# Designing an antibody Fv against a bacterial S4 domain

The target is a bacterial RNA-binding S4 domain-containing protein.

Target sequence: MIRLGQFLKFANLAETGGMARELIAEGAVSVNGEKETRRGRQLHPGDVVTVRSGDQQVTETVDLSGEIDVPW

Starting Fv: VH: EVQLVQSGAEVKKPGSSVKVSCKASGGFTSDIIISWVRQAPGQGLEWMGAIIPILGRTNYAQKFQGRVTITADESTSTAYMELSSLRSEDTAVYYCARKLVFSLHLEYWGQGTLVTVSS VL: NFMLTQPHSVSESPGKTVTISCTRSSGSIGDNDVQWYQQRPGSAPTTVIYEDDERPSGVPDRFSGSIDSSSNSASLTISGLKTEDEADYYCQSYDDSRKTLIFGGGTKLTVL

This is the structural model for those sequences.
């Protein structure tokens, strides 16, 4: 399991953990199309995370394969 | 409830090795990391390294690279830390601790294993 | 590589409030979450704060955590001090470049 705040940092949707916290608190983050303000929201493979910033948005699917760095 | 139970205290000679065990009562799942942290008498906490037991992937602090080997036996839900070429400054309490793979939080700690290195 | 610096000791009377600082030497304290551990003599550490300001179940709400970007530090605040709070306290973060957990040097809290 990965929590929303962790996913934003380690999937490179936020540069830092602090930025991830701010994005979530500001309501800039949606999970499966619904706004999520809990940085502790648990995510499962296949969940879809969207980050909106101004007129731009980035969407990533939770997929823990490939080159994701594990924070030891 | 997760519990980490470590092997008993050991007294070792300089130049020898020690292998400390850490049994996880809840077993190993794919989303956990077992970390090893030591504490010399009267000193602070020092991270040594960790293992993802299901994958067998390890990461060691540079200070211990070449002297530490961390392993896990999935069938017994037990992790091991082996430290070689022991010196007196390796005298410490050795803890295992568990975290989720993407968390930075060492949530559960073993009771500690005192390793004393003396001639 | 960075260090987390804590005061060596702090003391305060029962019922009062104490704050323990944890200052990051380089890079930003906000780069990664800060945890706080309590260690009583002869015991393993236990978590009192994780993810900057979250309390595990069973930790009383008189324990709180905070981040101050301007001083590049984290703080553990314990209000309504009790004699049972007398312990060593360690902050902890993560070094992305070395991929290691970093602990502060520890703070001995004395409750007089």
């Amino acid at each position: 399991m990965i929590r929303l705040g962790q996913f934003l940092k380690f999937a490179n949707l936020a540069e830092t953990g602090g930025m991830a916290r701010e994005l979530i608190a500001e309501g800039a983050v949606s999970v499966n199309g619904e706004k999520e303000t809990r940085r502790g929201r648990q995510l499962h493979p296949g969940d879809v995370v969207t980050v909106r910033s101004g007129d731009q948005q980035v969407t990533e699917t939770v997929d823990l394969s490939g080159e994701i760095d594990v924070p030891w | 409830e997760v519990q980490l139970v470590q092997s008993g205290a050991e007294v070792k000679k300089p130049g020898s090795s020690v292998k400390v065990s850490c049994k996880a009562s809840g077993g190993f799942t794919s989303d956990i990391i077992i970390s090893w942290v030591r504490q010399a008498p009267g000193q602070g906490l020092e991270w040594m390294g960790a293992i993802i037991p299901i994958l067998g992937r390890t990461n060691y602090a540079q200070k211990f690279q070449g002297r530490v080997t961390i392993t896990a036996d999935e069938s017994t839900s037990t992790a091991y830390m082996e430290l070689s070429s022991l010196r007196s400054e390796d005298t410490a309490v050795y803890y295992c601790a568990r975290k989720l793979v993407f968390s930075l939080h060492l949530e559960y700690w073993g009771q500690g294993t005192l390793v004393t290195v003396s001639s | 590589n960075f260090m987390l610096t804590q005061p060596h000791s702090v003391s305060e009377s029962p019922g009062k409030t104490v704050t323990i600082s944890c200052t990051r030497s380089s890079g930003s304290i906000g780069d990664n979450d800060v945890q706080w551990y309590q260690q009583r003599p002869g015991s393993a550490p236990t978590t009192v704060i994780y993810e900057d300001d979250e309390r595990p179940s069973g930790v009383p709400d008189r324990f709180s955590g905070s981040i101050d970007s301007s001083s590049n530090s984290a703080s553990l605040t314990i209000s309504g001090l009790k004699t049972e709070d007398e312990a060593d306290y360690y902050c902890q973060s993560y070094d992305d470049s070395r991929k290691t957990l970093i602990f502060g040097g520890g703070t001995k809290l004395t409750v007089l």

The site combines helical residues such as Phe10 and Arg21, the loop residues Arg3 and Arg39, and a tail running from Leu64 to Trp72. Binder residues carry H: for the heavy chain or L: for the light chain, while unprefixed residues are the target's. Numbering is sequential along each chain.

All structures and binding outcomes here are computed predictions, with no measurements behind them. Each candidate is built from and compared with the reference, the best design so far.

## The surface around Trp72

H:A50W enlarges a CDR-H2 alanine that rests against Trp72. Is this candidate going to bind worse?

Prediction: Yes, worse. No reliable binding pose emerges. A second bulky ring probably cannot fit beside Trp72.

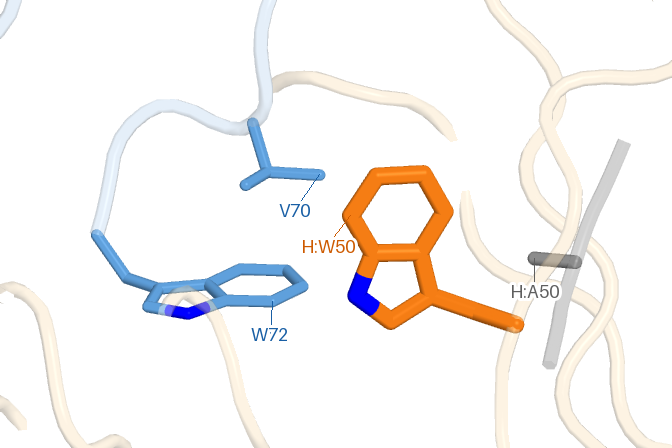
H:A50W beside Val70 and Trp72, with the old side chain gray, the new one orange and target residues blue. Here and below, any dashes link polar atoms that lie close in one sampled model; some don't hold up in repeat predictions, and the text doesn't count them.

H:T58V removes the hydroxyl from a CDR-H2 threonine that only grazes Trp72. Would swapping the reference for this candidate improve our binder?

Prediction: No, it is a lateral change. Valine stays just as peripheral, suggesting that the hydroxyl contributes little.

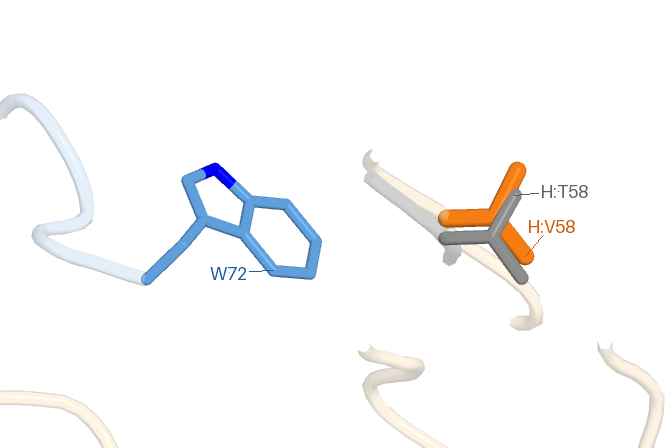
H:T58V near Trp72.

H:F102V+L:Y94W alters two aromatics. In CDR-H3, H:Phe102 lies against Ile2, Phe10, Leu64, Ile68 and Pro71, and its backbone hydrogen-bonds to Gln6. In CDR-L3, L:Tyr94 touches Pro71 and Trp72 and hydrogen-bonds to the latter's backbone. Does the pair leave the target bound more firmly?

Prediction: No, less firmly. The pose is uncertain. Valine may underfill a hydrophobic patch, and tryptophan lacks tyrosine's hydroxyl, but their effects cannot be separated.

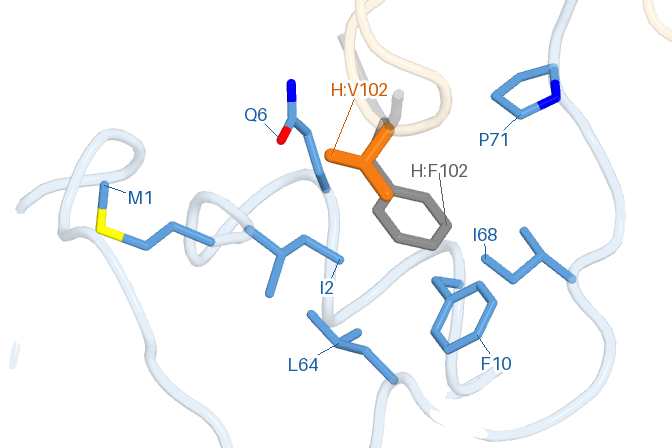
H:F102V among Met1, Ile2, Gln6, Phe10, Leu64, Ile68 and Pro71.

H:I51N puts a polar amide in place of a CDR-H2 isoleucine that hardly reaches Trp72. Is there any binding penalty?

Prediction: None, and no bonus either. Asparagine also stays at the margin, which may explain the tolerance. Elsewhere, H:Leu100 meets Met1 and H:Leu104 meets Phe10, without net benefit. The starting design remains the reference.

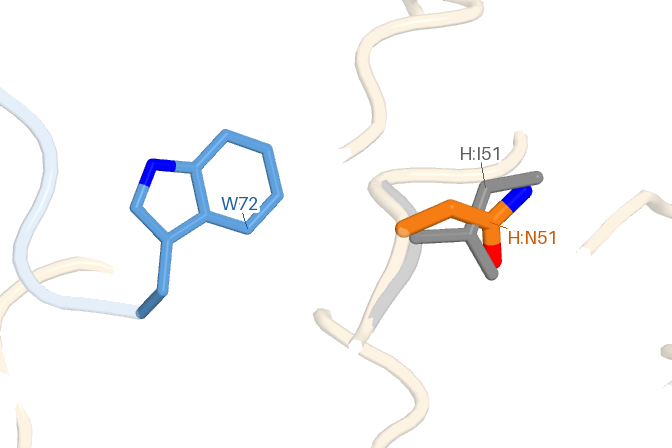
H:I51N near Trp72, with the old binder laid onto the new pose.

## CDR-H3 beside Pro71

H:L104I moves the branch point of a side chain touching Pro71. True or false: this boosts affinity?

Prediction: True, affinity goes up, and this candidate becomes the reference. H:Ile104 contacts both Phe10 and Pro71. H:Leu100 gains Met1, H:Phe102 trades Pro71 for Phe7, and H:Arg57 hydrogen-bonds to the Gly66 backbone, while H:Ile52 loses Val70. The new shape may settle the loop better against this nonpolar surface.

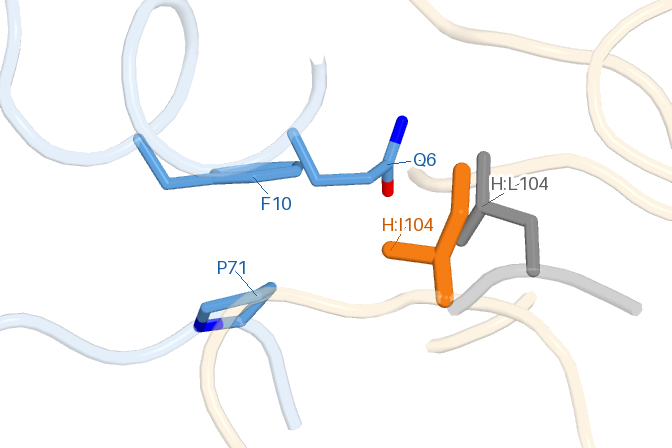
H:L104I with Gln6, Phe10 and Pro71.

## The arginine patch and the tail's tip

L:D52N neutralizes a CDR-L2 aspartate that forms a salt bridge with Arg21 in the starting design but only brushes it in the reference. Is this candidate going to bind worse?

Prediction: No, better, and the replacement is carried forward. L:Asn52 lies against Arg21, although L:Asp53 loses its salt bridge to that arginine. A neutral amide may ease charge crowding in this run of acidic residues.

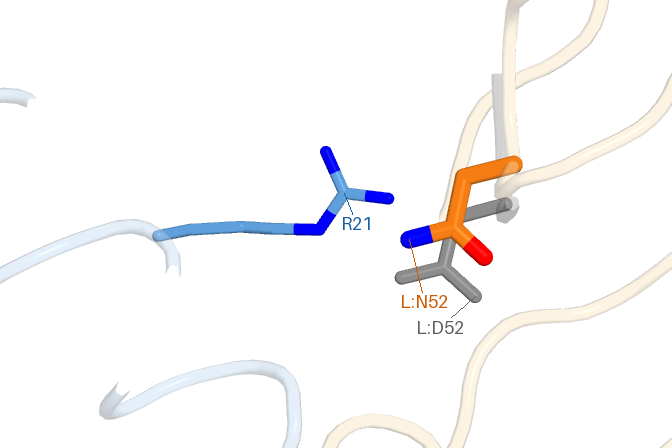
L:D52N beside Arg21.

L:Y94R+L:K99R puts two arginines into CDR-L3. L:Tyr94 now touches Phe10, Pro71 and Trp72 and retains its hydrogen bond, while L:Lys99 forms a salt bridge with Asp69. Would this swap improve on the reference?

Prediction: No, it is a large setback. There is no dependable pose to inspect. Arginine could still pair with Asp69, so losing the aromatic ring is the likelier cause, though neither replacement is tested alone.

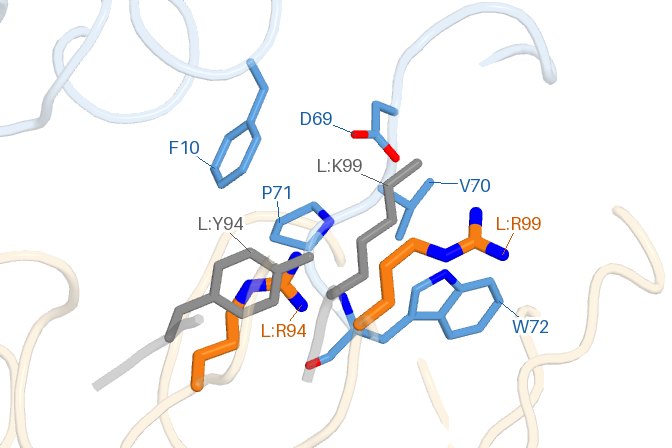
L:Y94R+L:K99R with Phe10, Asp69, Val70, Pro71 and Trp72.

L:Y50D puts an acid in place of a framework tyrosine that leans on Arg3. Is the target now held more firmly than by the reference?

Prediction: No, far less firmly. Aspartate finds no lasting target contact, and L:Glu54 loses its salt bridge to Arg3. The broad ring probably positions Arg3 in a way that a short acid cannot, despite its complementary charge.

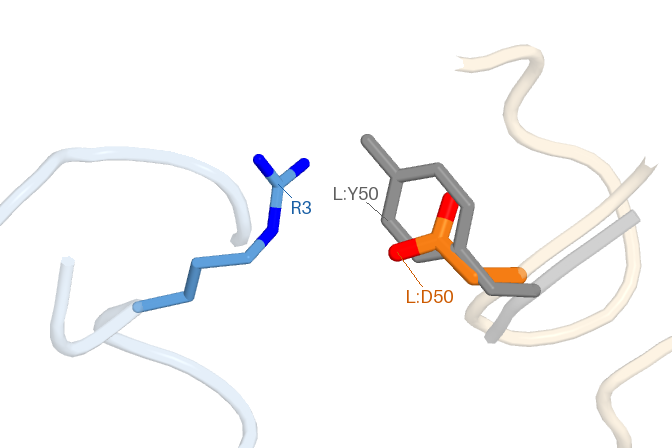
L:Y50D near Arg3.

H:A50Y+L:L101N changes a CDR-H2 alanine and a CDR-L3 leucine, both nestled against Trp72. Does binding pay a penalty?

Prediction: Yes, a large one. The complex cannot be placed with confidence. Tyrosine may crowd Trp72, consistent with H:A50W, while asparagine may remove a hydrophobic wall. Either or both could be responsible.

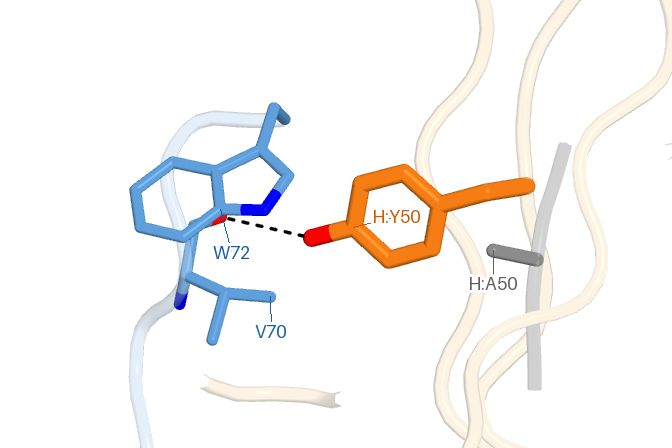
H:A50Y beside Val70 and Trp72.

H:T58G+L:D53Y replaces the threonine skimming Trp72 and a CDR-L2 aspartate salt-bridged to Arg39. True or false: affinity rises?

Prediction: False; affinity goes down. H:Gly58 remains marginal, L:Tyr53 rests on Arg21, and L:Asp33 pairs with Arg39. However, H:Ala50 loses Trp72, and both L:Tyr50 and L:Glu54 lose their interactions with Arg3. Glycine's flexibility or the exchange of an acid for a ring may shift the fit.

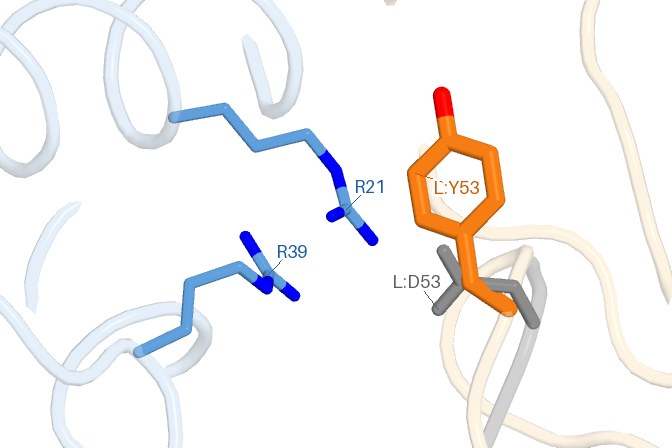
L:D53Y with Arg21 and Arg39.

## Around Leu64 and the helices

H:V101I+L:G30D enlarges two residues. In CDR-H3, H:Val101 scarcely reaches Leu64, Val70 and Pro71. In CDR-L1, L:Gly30 shares a backbone hydrogen bond with Gly18. Is this candidate going to bind worse?

Prediction: No, better, and both replacements enter the reference. H:Ile101 contacts Ile2, Leu64 and Val70, while the L:Asp30 backbone bonds to those of Gly17 and Gly18. H:Ile33 loses Trp72, and H:Phe102 loses Leu64. Fuller hydrophobic packing or a less flexible CDR-L1 could explain the gain.

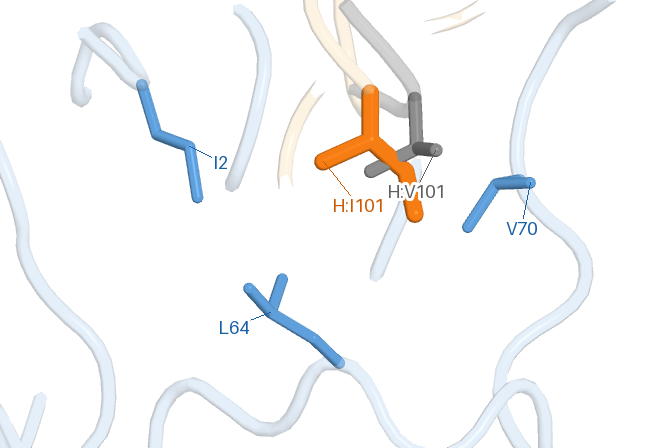
H:V101I with Ile2, Leu64 and Val70.

H:T58I makes the threonine at the fringe of Trp72 larger and nonpolar. Would adopting it improve our binder?

Prediction: No, it is a sideways step, and the reference stays. Isoleucine still makes only glancing contact, although H:Arg57 gains a hydrogen bond to the Ile68 backbone. As with valine, added hydrophobicity seems to find little use here.

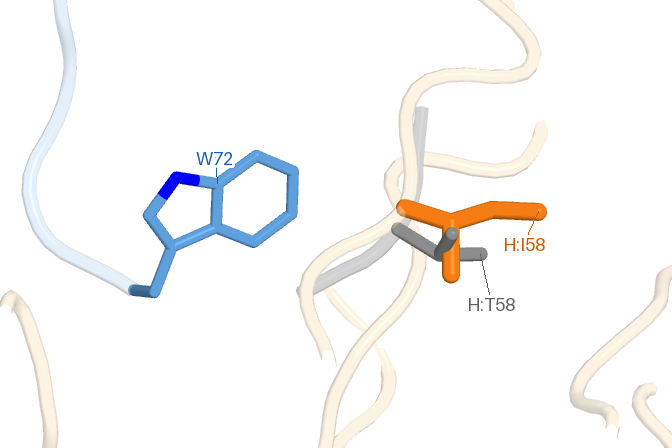
H:T58I near Trp72.

H:L55R puts a long, charged side chain where a CDR-H2 leucine lightly brushes Ser65 and Gly66. Does it leave the target bound more firmly?

Prediction: Yes, more firmly, making this the new reference. H:Arg55 hydrogen-bonds to the Leu64 backbone, and H:Phe102 regains contact with Leu64. Arginine probably suits this exposed backbone because it offers reach and hydrogen-bond donors that leucine's side chain lacks.

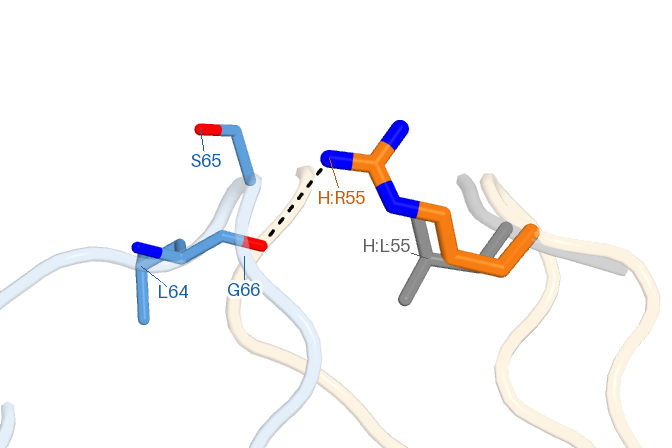
H:L55R with Leu64, Ser65 and Gly66.

H:I104P+L:N32W replaces the CDR-H3 isoleucine against Phe10 and Pro71, along with a CDR-L1 asparagine hydrogen-bonded to Lys9. Is there a cost to binding?

Prediction: Yes, a steep one. H:Pro104 merely grazes Gln6, and L:Trp32 meets Pro71 instead of Lys9. H:Trp47 loses Trp72, H:Leu100 loses Met1, and H:Phe102 loses Phe7. New salt bridges from L:Asp33 to Lys9 and L:Asp53 to Arg21 apparently cannot compensate. Proline may distort CDR-H3, or tryptophan may displace its neighbors.

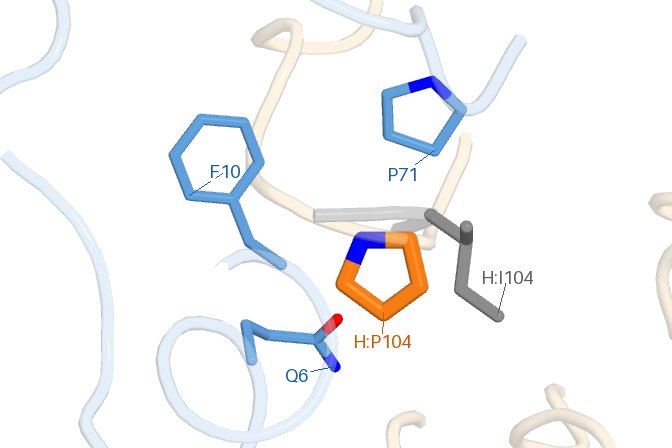
H:I104P with Gln6, Phe10 and Pro71.

H:I101V restores the original valine where isoleucine now touches Leu64 and Val70. True or false: this boosts affinity?

Prediction: False; affinity stays level, and the reference keeps isoleucine. Valine holds Val70 but loses Leu64. The extra carbon thus seems dispensable, hinting that L:G30D drives the earlier paired gain, although H:Arg55 has since changed the surroundings.

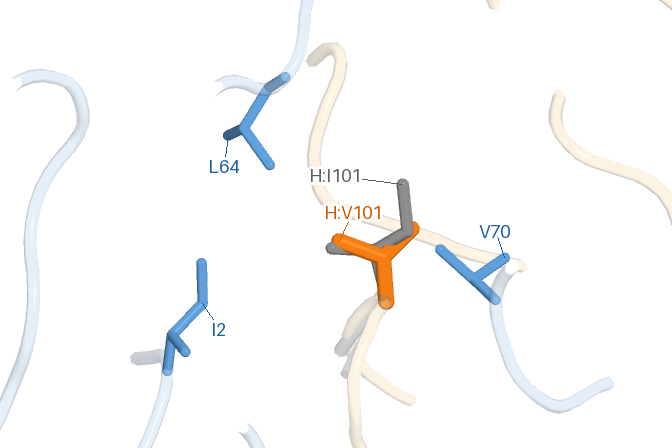
H:I101V with Ile2, Leu64 and Val70.

## The whole interface

The best design overall carries H:L55R+H:V101I+H:L104I+L:G30D+L:D52N. It is predicted to bind far better than the starting Fv, and its interface is modelled with confidence.

Final Fv: VH: EVQLVQSGAEVKKPGSSVKVSCKASGGFTSDIIISWVRQAPGQGLEWMGAIIPIRGRTNYAQKFQGRVTITADESTSTAYMELSSLRSEDTAVYYCARKLIFSIHLEYWGQGTLVTVSS VL: NFMLTQPHSVSESPGKTVTISCTRSSGSIDDNDVQWYQQRPGSAPTTVIYENDERPSGVPDRFSGSIDSSSNSASLTISGLKTEDEADYYCQSYDDSRKTLIFGGGTKLTVL

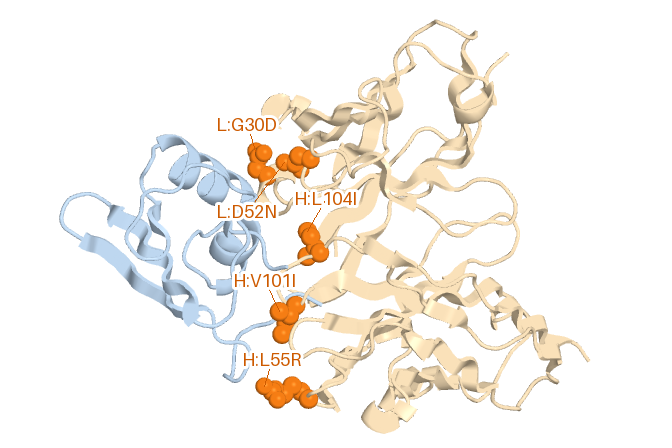
The final complex, with the target pale blue, the binder pale orange and side chains that differ from the start as orange spheres.

The predictions favor a snug enclosure for Trp72, with a small H:Ala50 among H:Trp47, H:Ile52, L:Tyr94 and L:Leu101. Beside it, they favor a hydrophobic CDR-H3, with aromatic H:Phe102, isoleucine at H:104, and either valine or isoleucine at H:101. Support for keeping H:Phe102, L:Tyr94 and L:Leu101 comes only from contacts and paired replacements.

At the polar edges, they favor H:Arg55 reaching the Leu64 backbone and probably L:Asp30 beside Gly17 and Gly18. The target's arginines appear to want a mixture: acids at L:51, L:53 and L:54, a neutral amide at L:52, and an aromatic ring at L:50.

They argue against bulk at H:50, against trading L:Tyr50 for an acid and, less certainly, against proline at H:104 or tryptophan at L:32. The replacements tried at peripheral H:51 and H:58 offer no predicted gain.